Q: What chemical problem does this site on the gammaproteobacterial flagellar biosynthesis protein FlgB pose?

A: Its largely helical surface mixes acidic side chains with aromatic rings, so a binder must accommodate charged and greasy groups side by side. All structures and binding effects here are computed estimates, untested by experiment.

Q: The target sequence is: MLYPDSRIIIFCKAPEPGKVKTRLATTIGNEAATTVHEFLAHHCLEGLFKENIAPIELWCAPDTTHEFFQYCASAYSVSLQRQWGNDLGERMENAFAQVLSNNKSAVIIGTDCPSISPAYLKSAFDCLEKSNAVIGPAEDGGYVLLGLRQLTSCIFHNMPWGQDQVLEKTIERLGREVIKLNTLWDIDYAKDVERLRETGTQIELAEDFKAHLSVLKLS

The starting 90-residue minibinder is: MESKKEKKKIIAKIARKISEKLLKKIKNISSEELIRKLHFVLYLFARAGAKPEIEEYVEKLEKEKDSEKRAKIIEEMLKKEDEIIEELSK

Folding the sequences together gives this model.
């Protein structure tokens, strides 16, 4: 275990049709978009759970009861935690507060960025050896990863979630010592699915995801 | 009602593609990875309304250690999966 006193926090919504990947769903339908969500979450856990980077906690919304989360806990031996708070900011703050009370550092990621690799996470924890904060920018003006050694409560307050200013405002609140990783991108729209199909840069991911996606284009 | 069958068919087709990939990897995949991915396949078929039909094969695969025998079981599972998808297409 490279970082036994740290934690990887993975935020994941229950795969309910109409409640996940809703932008993608306008193109491929709610059920198909839900399977993309399930695949991305499965891929995230499969890629990370054997890497021995840090213990993994799966933080579930709206709660931990969905069969998909039960499958994840059994298959990957991850602990399940319930996200709580009125918005994404409160949910992240609460997760950091709980985890950092007993750990030296924590990194939060979602499941929407298949390009987050073991090496990317190792880099995040290496940065946290040198700085209080590390951030993984997203092309859309948000971020795909946030890592902290110490929580300050102002980081997440009154944040315009879903807007292109989130990254800049977060960096401003974290201060100049925040370290930025390479910019990545999320799967949110049909164009992102098509981009993933075309890049082919991760052979196994591309092959598995192409097979998954080939069914989604049968209309 | 027809919309429900179409949604289940999409899920079943996705699960079938995963099973097909597992067969291609059978000689190079660890038992642990195989079992995890089989349980993902089972989860997807449960969403398609066909959990009992697939669970039988997953249980056989959990007990079997030989890769050639596992390949045979997955081939049989793929045939059952095709029957499920055909039924959903009616």
């Amino acid at each position: 275990m490279l970082y036994p006193d740290s934690r990887i926090i993975i935020f994941c919504k229950a795969p309910e049709p109409g409640k996940v990947k809703t932008r993608l769903a306008t193109t491929i339908g709610n059920e198909a978009a839900t399977t993309v969500h399930e695949f991305l979450a499965h891929h995230c856990l499969e890629g990370l759970f054997k890497e021995n980077i840090a213990p993994i906690e799966l933080w579930c919304a709206p709660d931990t009861t969905h069969e998909f989360f039960q499958y994840c806990a059994s298959a990957y031996s991850v602990s399940l935690q319930r996200q709580w708070g009125n918005d994404l900011g409160e949910r992240m703050e609460n997760a950091f507060a709980q985890v950092l009370s007993n750990n030296k550092s924590a990194v939060i990621i979602g499941t929407d960025c298949p390009s987050i690799s073991p090496a990317y996470l190792k880099s995040a924890f290496d940065c946290l050896e040198k700085s209080n904060a590390v951030i993984g920018p997203a092309e859309d003006g948000g971020y795909v990863l946030l890592g902290l050694r110490q929580l300050t409560s102002c980081i997440f307050h009154n944040m315009p979630w879903g807007q292109d200013q989130v990254l800049e405002k977060t960096i401003e609140r974290l201060g100049r010592e925040v370290i930025k990783l390479n910019t990545l991108w999320d799967i949110d729209y049909a164009k992102d699915v098509e981009r993933l199909r075309e890049t082919g840069t991760q052979i196994e991911l591309a092959e598995d995801f192409k097979a998954h996606l080939s069914v989604l284009k049968l209309s | 009602m027809e919309s429900k069958k179409e949604k289940k068919k999409i899920i079943a087709k996705i699960a079938r593609k995963i099973s097909e990939k597992l067969l291609k990897k059978i000689k190079n995949i660890s038992s642990e990875e195989l079992i995890r991915k089989l349980h993902f396949v089972l989860y997807l078929f449960a969403r398609a309304g066909a959990k009992p039909e697939i669970e039988e094969y997953v249980e056989k695969l959990e007990k079997e250690k030989d890769s050639e025998k596992r390949a045979k079981i997955i081939e049989e599972m793929l045939k059952k999966e095709d029957e499920i998808i055909e039924e959903l297409s009616k």

Does p.Arg36Glu, in the binder's second helix, hurt binding?

A: Yes, it is predicted to hurt badly, and no reliable pose emerges. Arg36 forms a salt bridge with target Glu46 and rests against Phe49, Ala75 and Tyr76. Glutamate probably turns that attraction into repulsion and covers less surface.

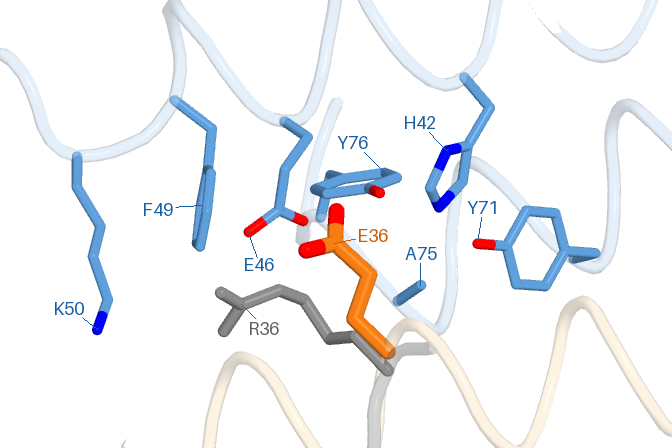
The change p.Arg36Glu is overlaid on the earlier pose near target Glu46, Phe49 and Tyr76, with the old side chain gray, the new one orange and target residues blue. Each close-up shows one of several predicted models, with close polar atoms joined by dashes; the discussion ignores those that don't recur across predictions.

Q: Would p.Phe40Tyr, one turn along, strengthen the grip?

A: No, the predicted grip is far weaker, with no dependable pose. Phe40 nestles among target Glu38, Phe39, His42 and Tyr71. Tyrosine adds only a hydroxyl, which may find neither room nor a partner at the ring's tip.

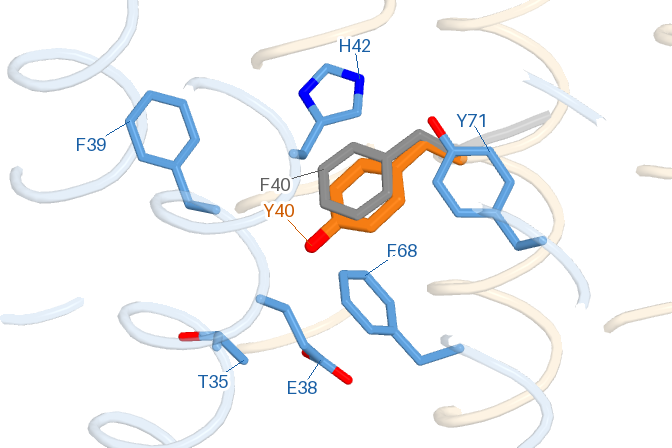
The change p.Phe40Tyr is overlaid on the earlier pose among target Glu38, Phe39, His42 and Tyr71.

Q: What is the expected outcome of p.Glu32Arg, earlier in that helix?

A: Binding is likely impaired relative to the starting design. Glu32 pairs with target Lys50, whereas arginine makes no lasting contact. A positive charge near that lysine is plausibly unwelcome.

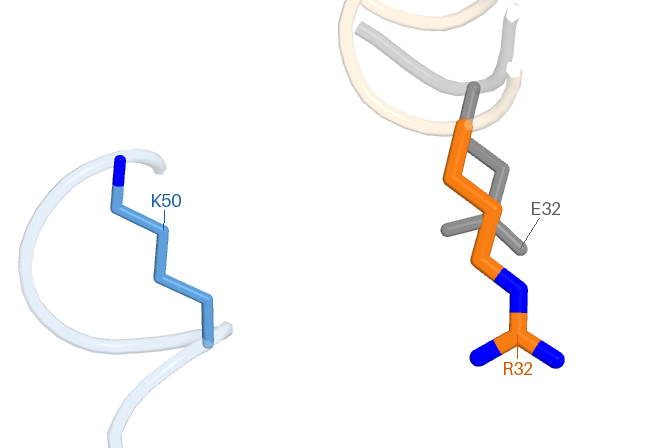
The change p.Glu32Arg is shown with target Lys50.

Q: Does p.Ala46Tyr, late in the second helix, hurt binding?

A: No, predicted binding is essentially unchanged, so alanine stays. Tyrosine reaches target Glu67, which alanine does not, and binder Lys51 gains a salt bridge there. However, the first helix loses contacts with target Thr35, Ala211 and Val215, perhaps cancelling the gain.

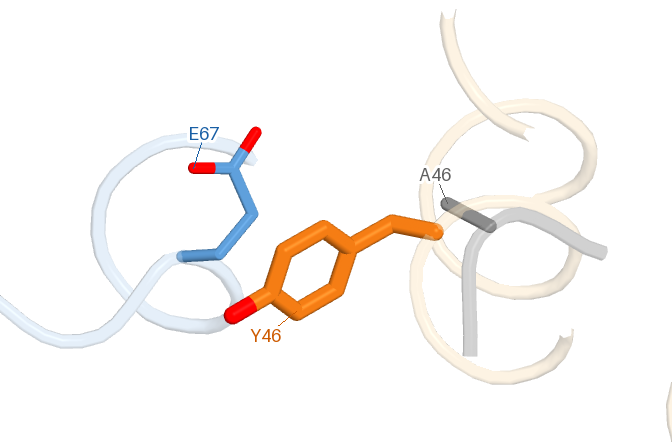
The change p.Ala46Tyr is shown with target Glu67.

Q: Would p.Lys7Leu, in the first helix, strengthen the grip?

A: Yes, it strengthens predicted binding, giving the best design so far. Both side chains lie against target Glu31, and the lysine forms no salt bridge there. Binder Ile11 now meets target Thr35, and binder Tyr43 meets Tyr71, though contacts with Val215 drop away. Leucine may seat the helix better.

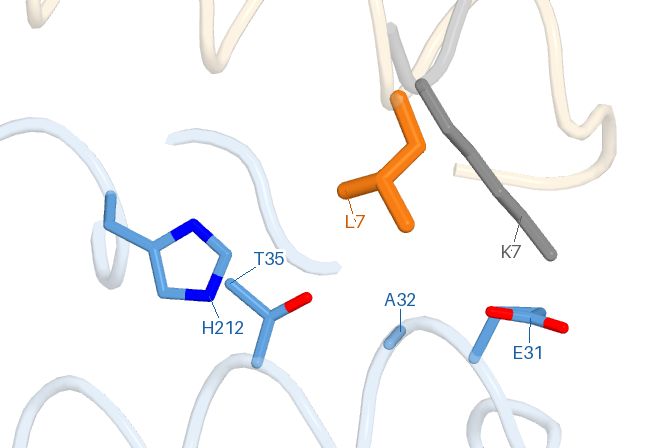
The change p.Lys7Leu is shown near target Glu31 and Thr35, with the old binder overlaid on the new pose.

Q: How is p.Tyr43Leu expected to compare with the best design so far?

A: Binding is likely much impaired, and the pose becomes uncertain. Tyr43, on the second helix, hydrogen-bonds to target Glu38 and lies against Glu67, Phe68 and Tyr71. Leucine offers neither the hydroxyl nor the broad ring, and both losses could matter.

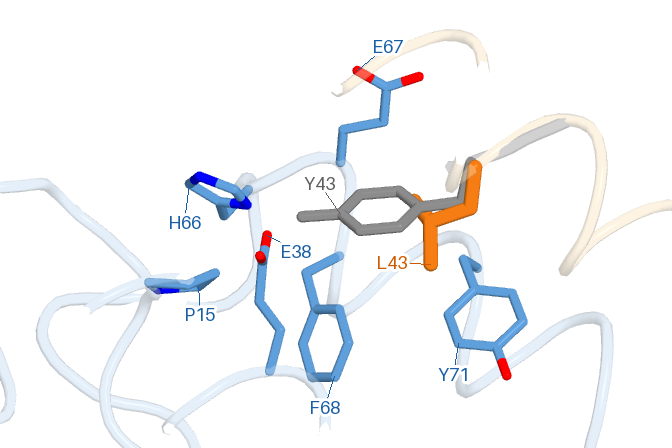
The change p.Tyr43Leu is overlaid on the earlier pose near target Glu38, Glu67, Phe68 and Tyr71.

Q: Does p.Ala46Tyr hurt binding now that the binder carries Leu7?

A: No, it is predicted to help, and this becomes the best design so far. Alanine only grazes target Glu67, while tyrosine lies against it, and binder His39 gains contact with target Ser74. The earlier first-helix losses do not recur, which may explain the different outcome.

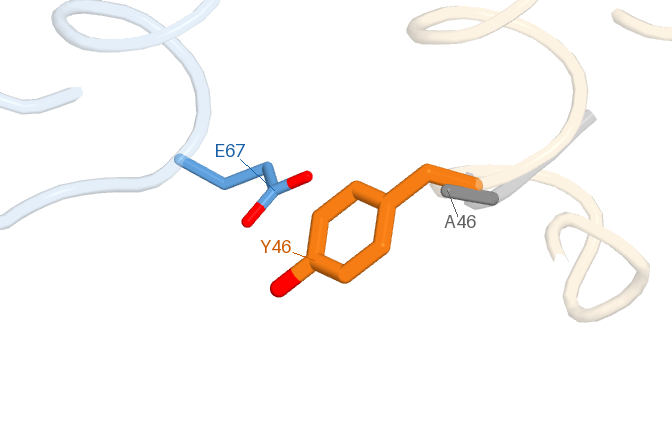
The change p.Ala46Tyr is shown beside target Glu67.

Q: Would p.Phe40Met strengthen the grip?

A: No, it greatly weakens the modelled grip and leaves no trustworthy pose. Methionine is hydrophobic, but its flexible chain probably cannot replace a flat ring against target Phe39, His42 and Tyr71.

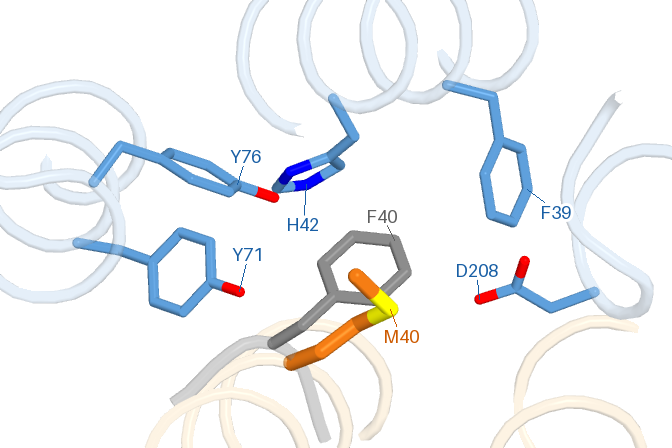
The change p.Phe40Met is shown with target Phe39, His42 and Tyr71.

Q: What is the expected outcome of p.Glu32Ala?

A: Binding is likely comparable to the best design so far, and glutamate stays. By now Glu32 touches target Phe49 rather than pairing with Lys50. Alanine gives up that contact, apparently at little cost.

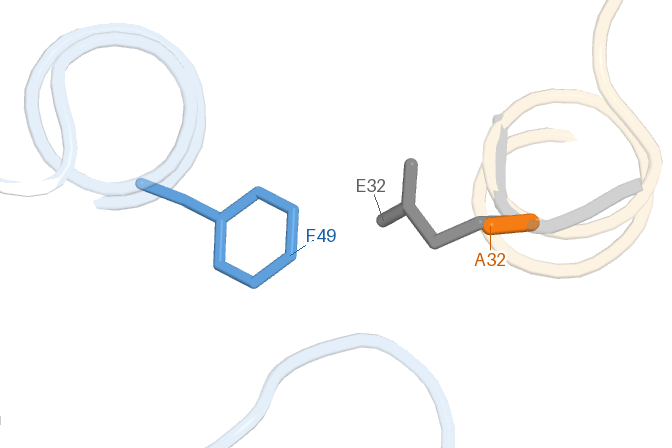
The change p.Glu32Ala is shown with target Phe49.

Q: Does p.Lys21Tyr + p.Glu32Met hurt binding?

A: Yes, the pair hurts predicted binding. On the first helix, Lys21 just brushes target Glu207, and tyrosine finds no steady partner. Met32 keeps the contact with target Phe49. These contacts do not explain the decline, and neither change can be blamed alone.

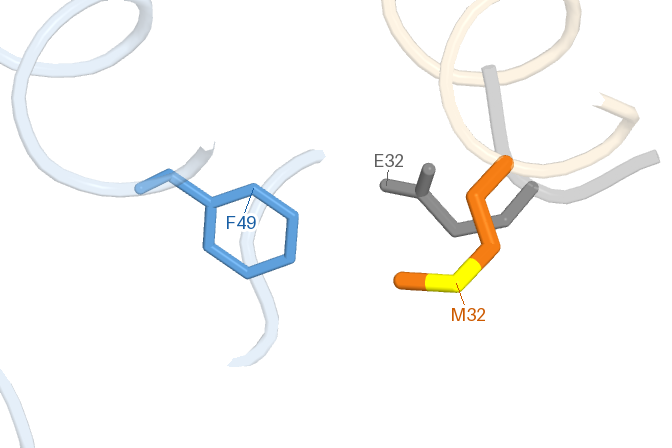
The change p.Glu32Met is shown with target Phe49.

Q: Would p.Leu7Glu + p.Phe40Ser strengthen the grip?

A: No, the predicted grip is far weaker, and the binder adopts a different pose. Leu7 leaves target Glu31 and Thr35, with Glu7 landing against Trp84 and near the like-charged Glu90. Ser40 abandons the aromatic cluster and hydrogen-bonds to the backbone of target Leu151. Losing the ring is a plausible cause, but the two effects cannot be separated.

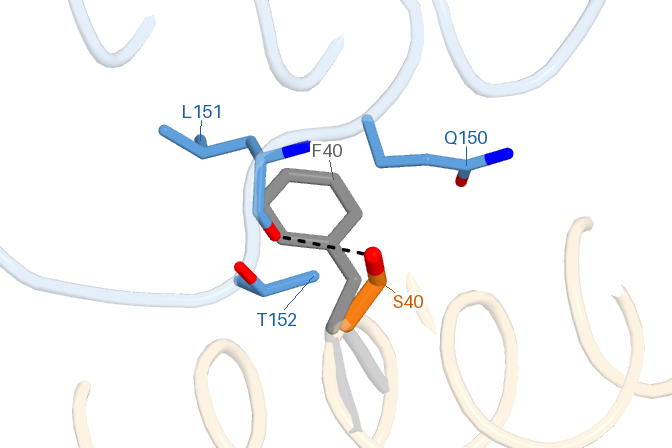
The change p.Phe40Ser is shown near target Gln150, Leu151 and Thr152, with the old binder overlaid on the new pose.

Q: What is expected from p.Lys4Glu, early in the first helix?

A: Binding is likely comparable to the best design so far, so the change is dropped. Lys4 touches target Glu31, and glutamate puts a like charge beside it. Binder Arg47 gains a salt bridge with Glu31, possibly compensating.

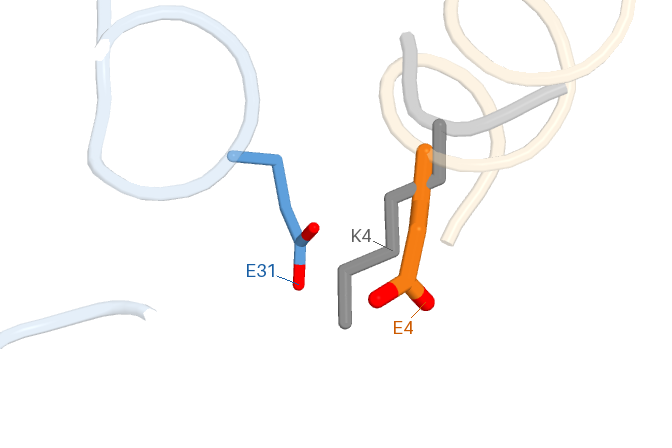
The change p.Lys4Glu is shown with target Glu31.

Q: Does p.Glu32Ile hurt binding?

A: No, computed binding is essentially unchanged, and Glu32 remains. Like alanine, isoleucine loses touch with target Phe49, again suggesting that this contact contributes little.

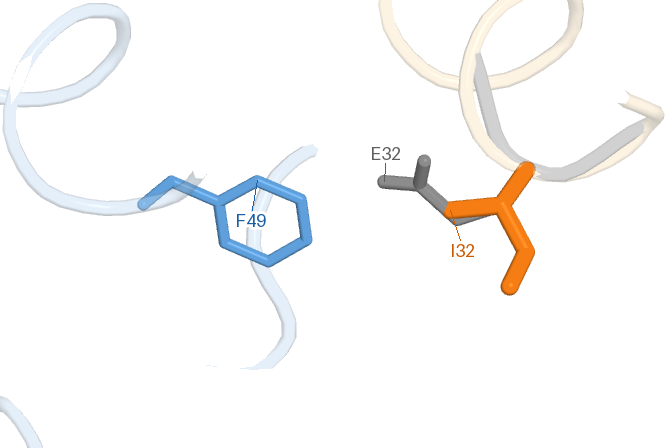
The change p.Glu32Ile is shown with target Phe49.

Q: Would p.Phe40Arg strengthen the grip?

A: No, predicted binding falls sharply, without a credible pose. Arginine has a flat tip, but burying its charge where phenylalanine meets target Phe39, His42 and Tyr71 is probably costly.

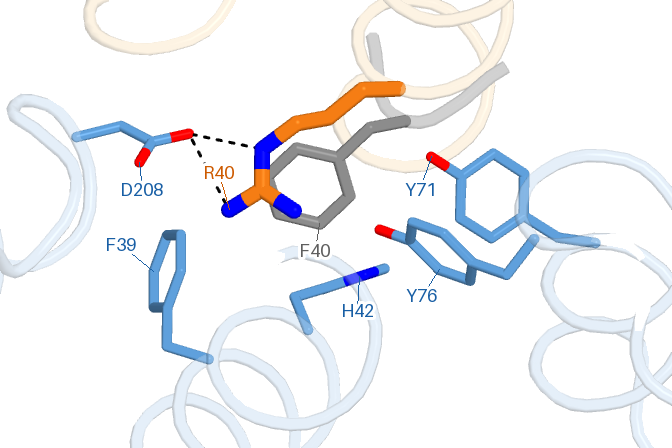
The change p.Phe40Arg is shown with target Phe39, His42 and Tyr71.

Q: What is the expected outcome of p.His39Val + p.Tyr43Ile?

A: Binding is likely far below the best design so far, and the pose is unresolved. Binder His39 lies against target Tyr71 and Ser74, while Tyr43 supplies its ring and the hydrogen bond to target Glu38. Both rings give way to short, branched side chains. The leucine result suggests that losing Tyr43 could suffice, leaving valine's effect unknown.

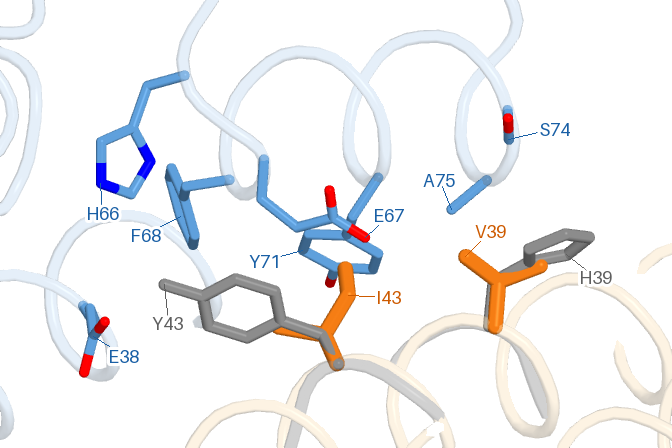
The changes p.His39Val + p.Tyr43Ile are overlaid on the earlier pose near target Glu38, Phe68, Tyr71 and Ser74.

Q: Does p.Lys21Glu + p.His39Tyr hurt binding?

A: No, the pair is predicted to help, and both enter the best design so far. Tyr39 keeps histidine's contacts with target Tyr71 and Ser74 and extends to Ala75. Glu21 loses lysine's faint contact with target Glu207. The larger ring is an appealing explanation, but neither change is tested alone.

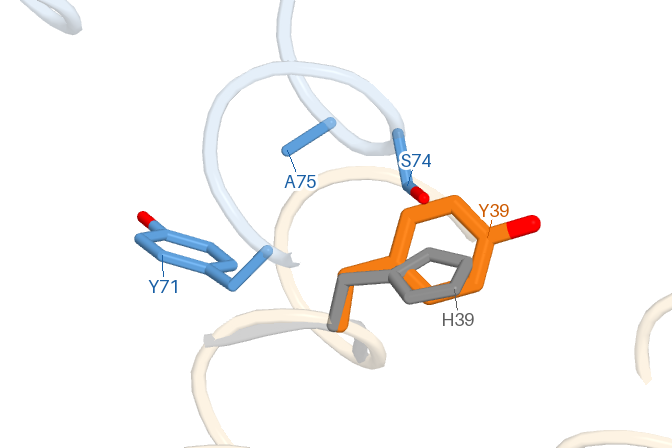
The change p.His39Tyr is shown with target Tyr71, Ser74 and Ala75.

Q: Would p.Phe40Trp strengthen the grip?

A: Yes, it strengthens predicted binding and is kept. Tryptophan retains the contacts with target Phe39, His42 and Tyr71 and adds a hydrogen bond to Asp208. Binder Arg47 gains a hydrogen bond to target Thr35, which Leu7 stops touching. The indole seems to preserve aromatic packing while placing a donor where tyrosine's hydroxyl may not reach.

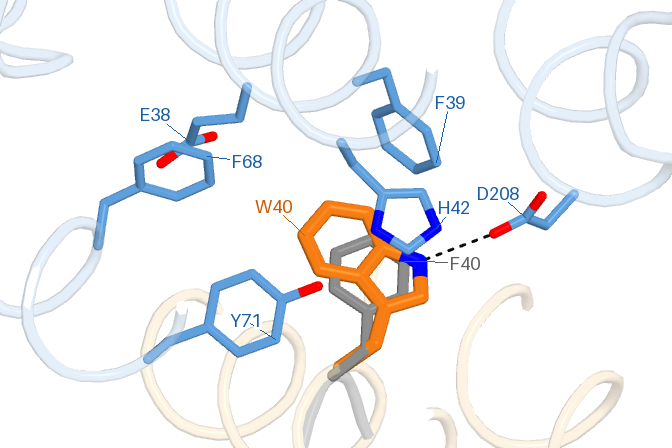
The change p.Phe40Trp is shown with target Phe39, His42, Tyr71 and Asp208.

Q: Which design is best overall?

A: The one carrying p.Lys7Leu + p.Lys21Glu + p.His39Tyr + p.Phe40Trp + p.Ala46Tyr. It has a confidently modelled interface and is predicted to bind far better than the start.

Its sequence is: MESKKELKKIIAKIARKISEELLKKIKNISSEELIRKLYWVLYLFYRAGAKPEIEEYVEKLEKEKDSEKRAKIIEEMLKKEDEIIEELSK

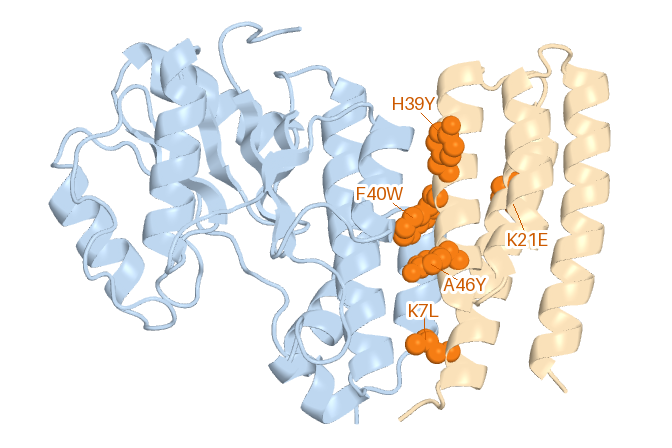
The whole final complex is shown with the target pale blue, the binder pale orange and side chains that differ from the start as orange spheres.

Q: What does this target want from a binder?

A: The predictions favor a second helix anchored by three residues. Arg36 supplies a long, positive side chain for target Glu46. Trp40 offers a ring to the target's aromatic cluster and a hydrogen bond to Asp208. Tyr43 combines ring packing with a hydrogen bond to target Glu38.

Around them, the models favor Leu7 and, with it present, Tyr46. Tyr39 is supported only together with Glu21. Binder Arg47 and Lys51 pair with target Glu38 and Glu67, though neither is varied. Position 4 tolerates glutamate, and position 32 tolerates alanine or isoleucine.

The predictions argue against glutamate at binder position 36, arginine at 32 and aliphatic replacements for Tyr43. At position 40, avoid methionine, arginine and even tyrosine: an aromatic ring appears necessary, but so does the right placement of any polar group it carries.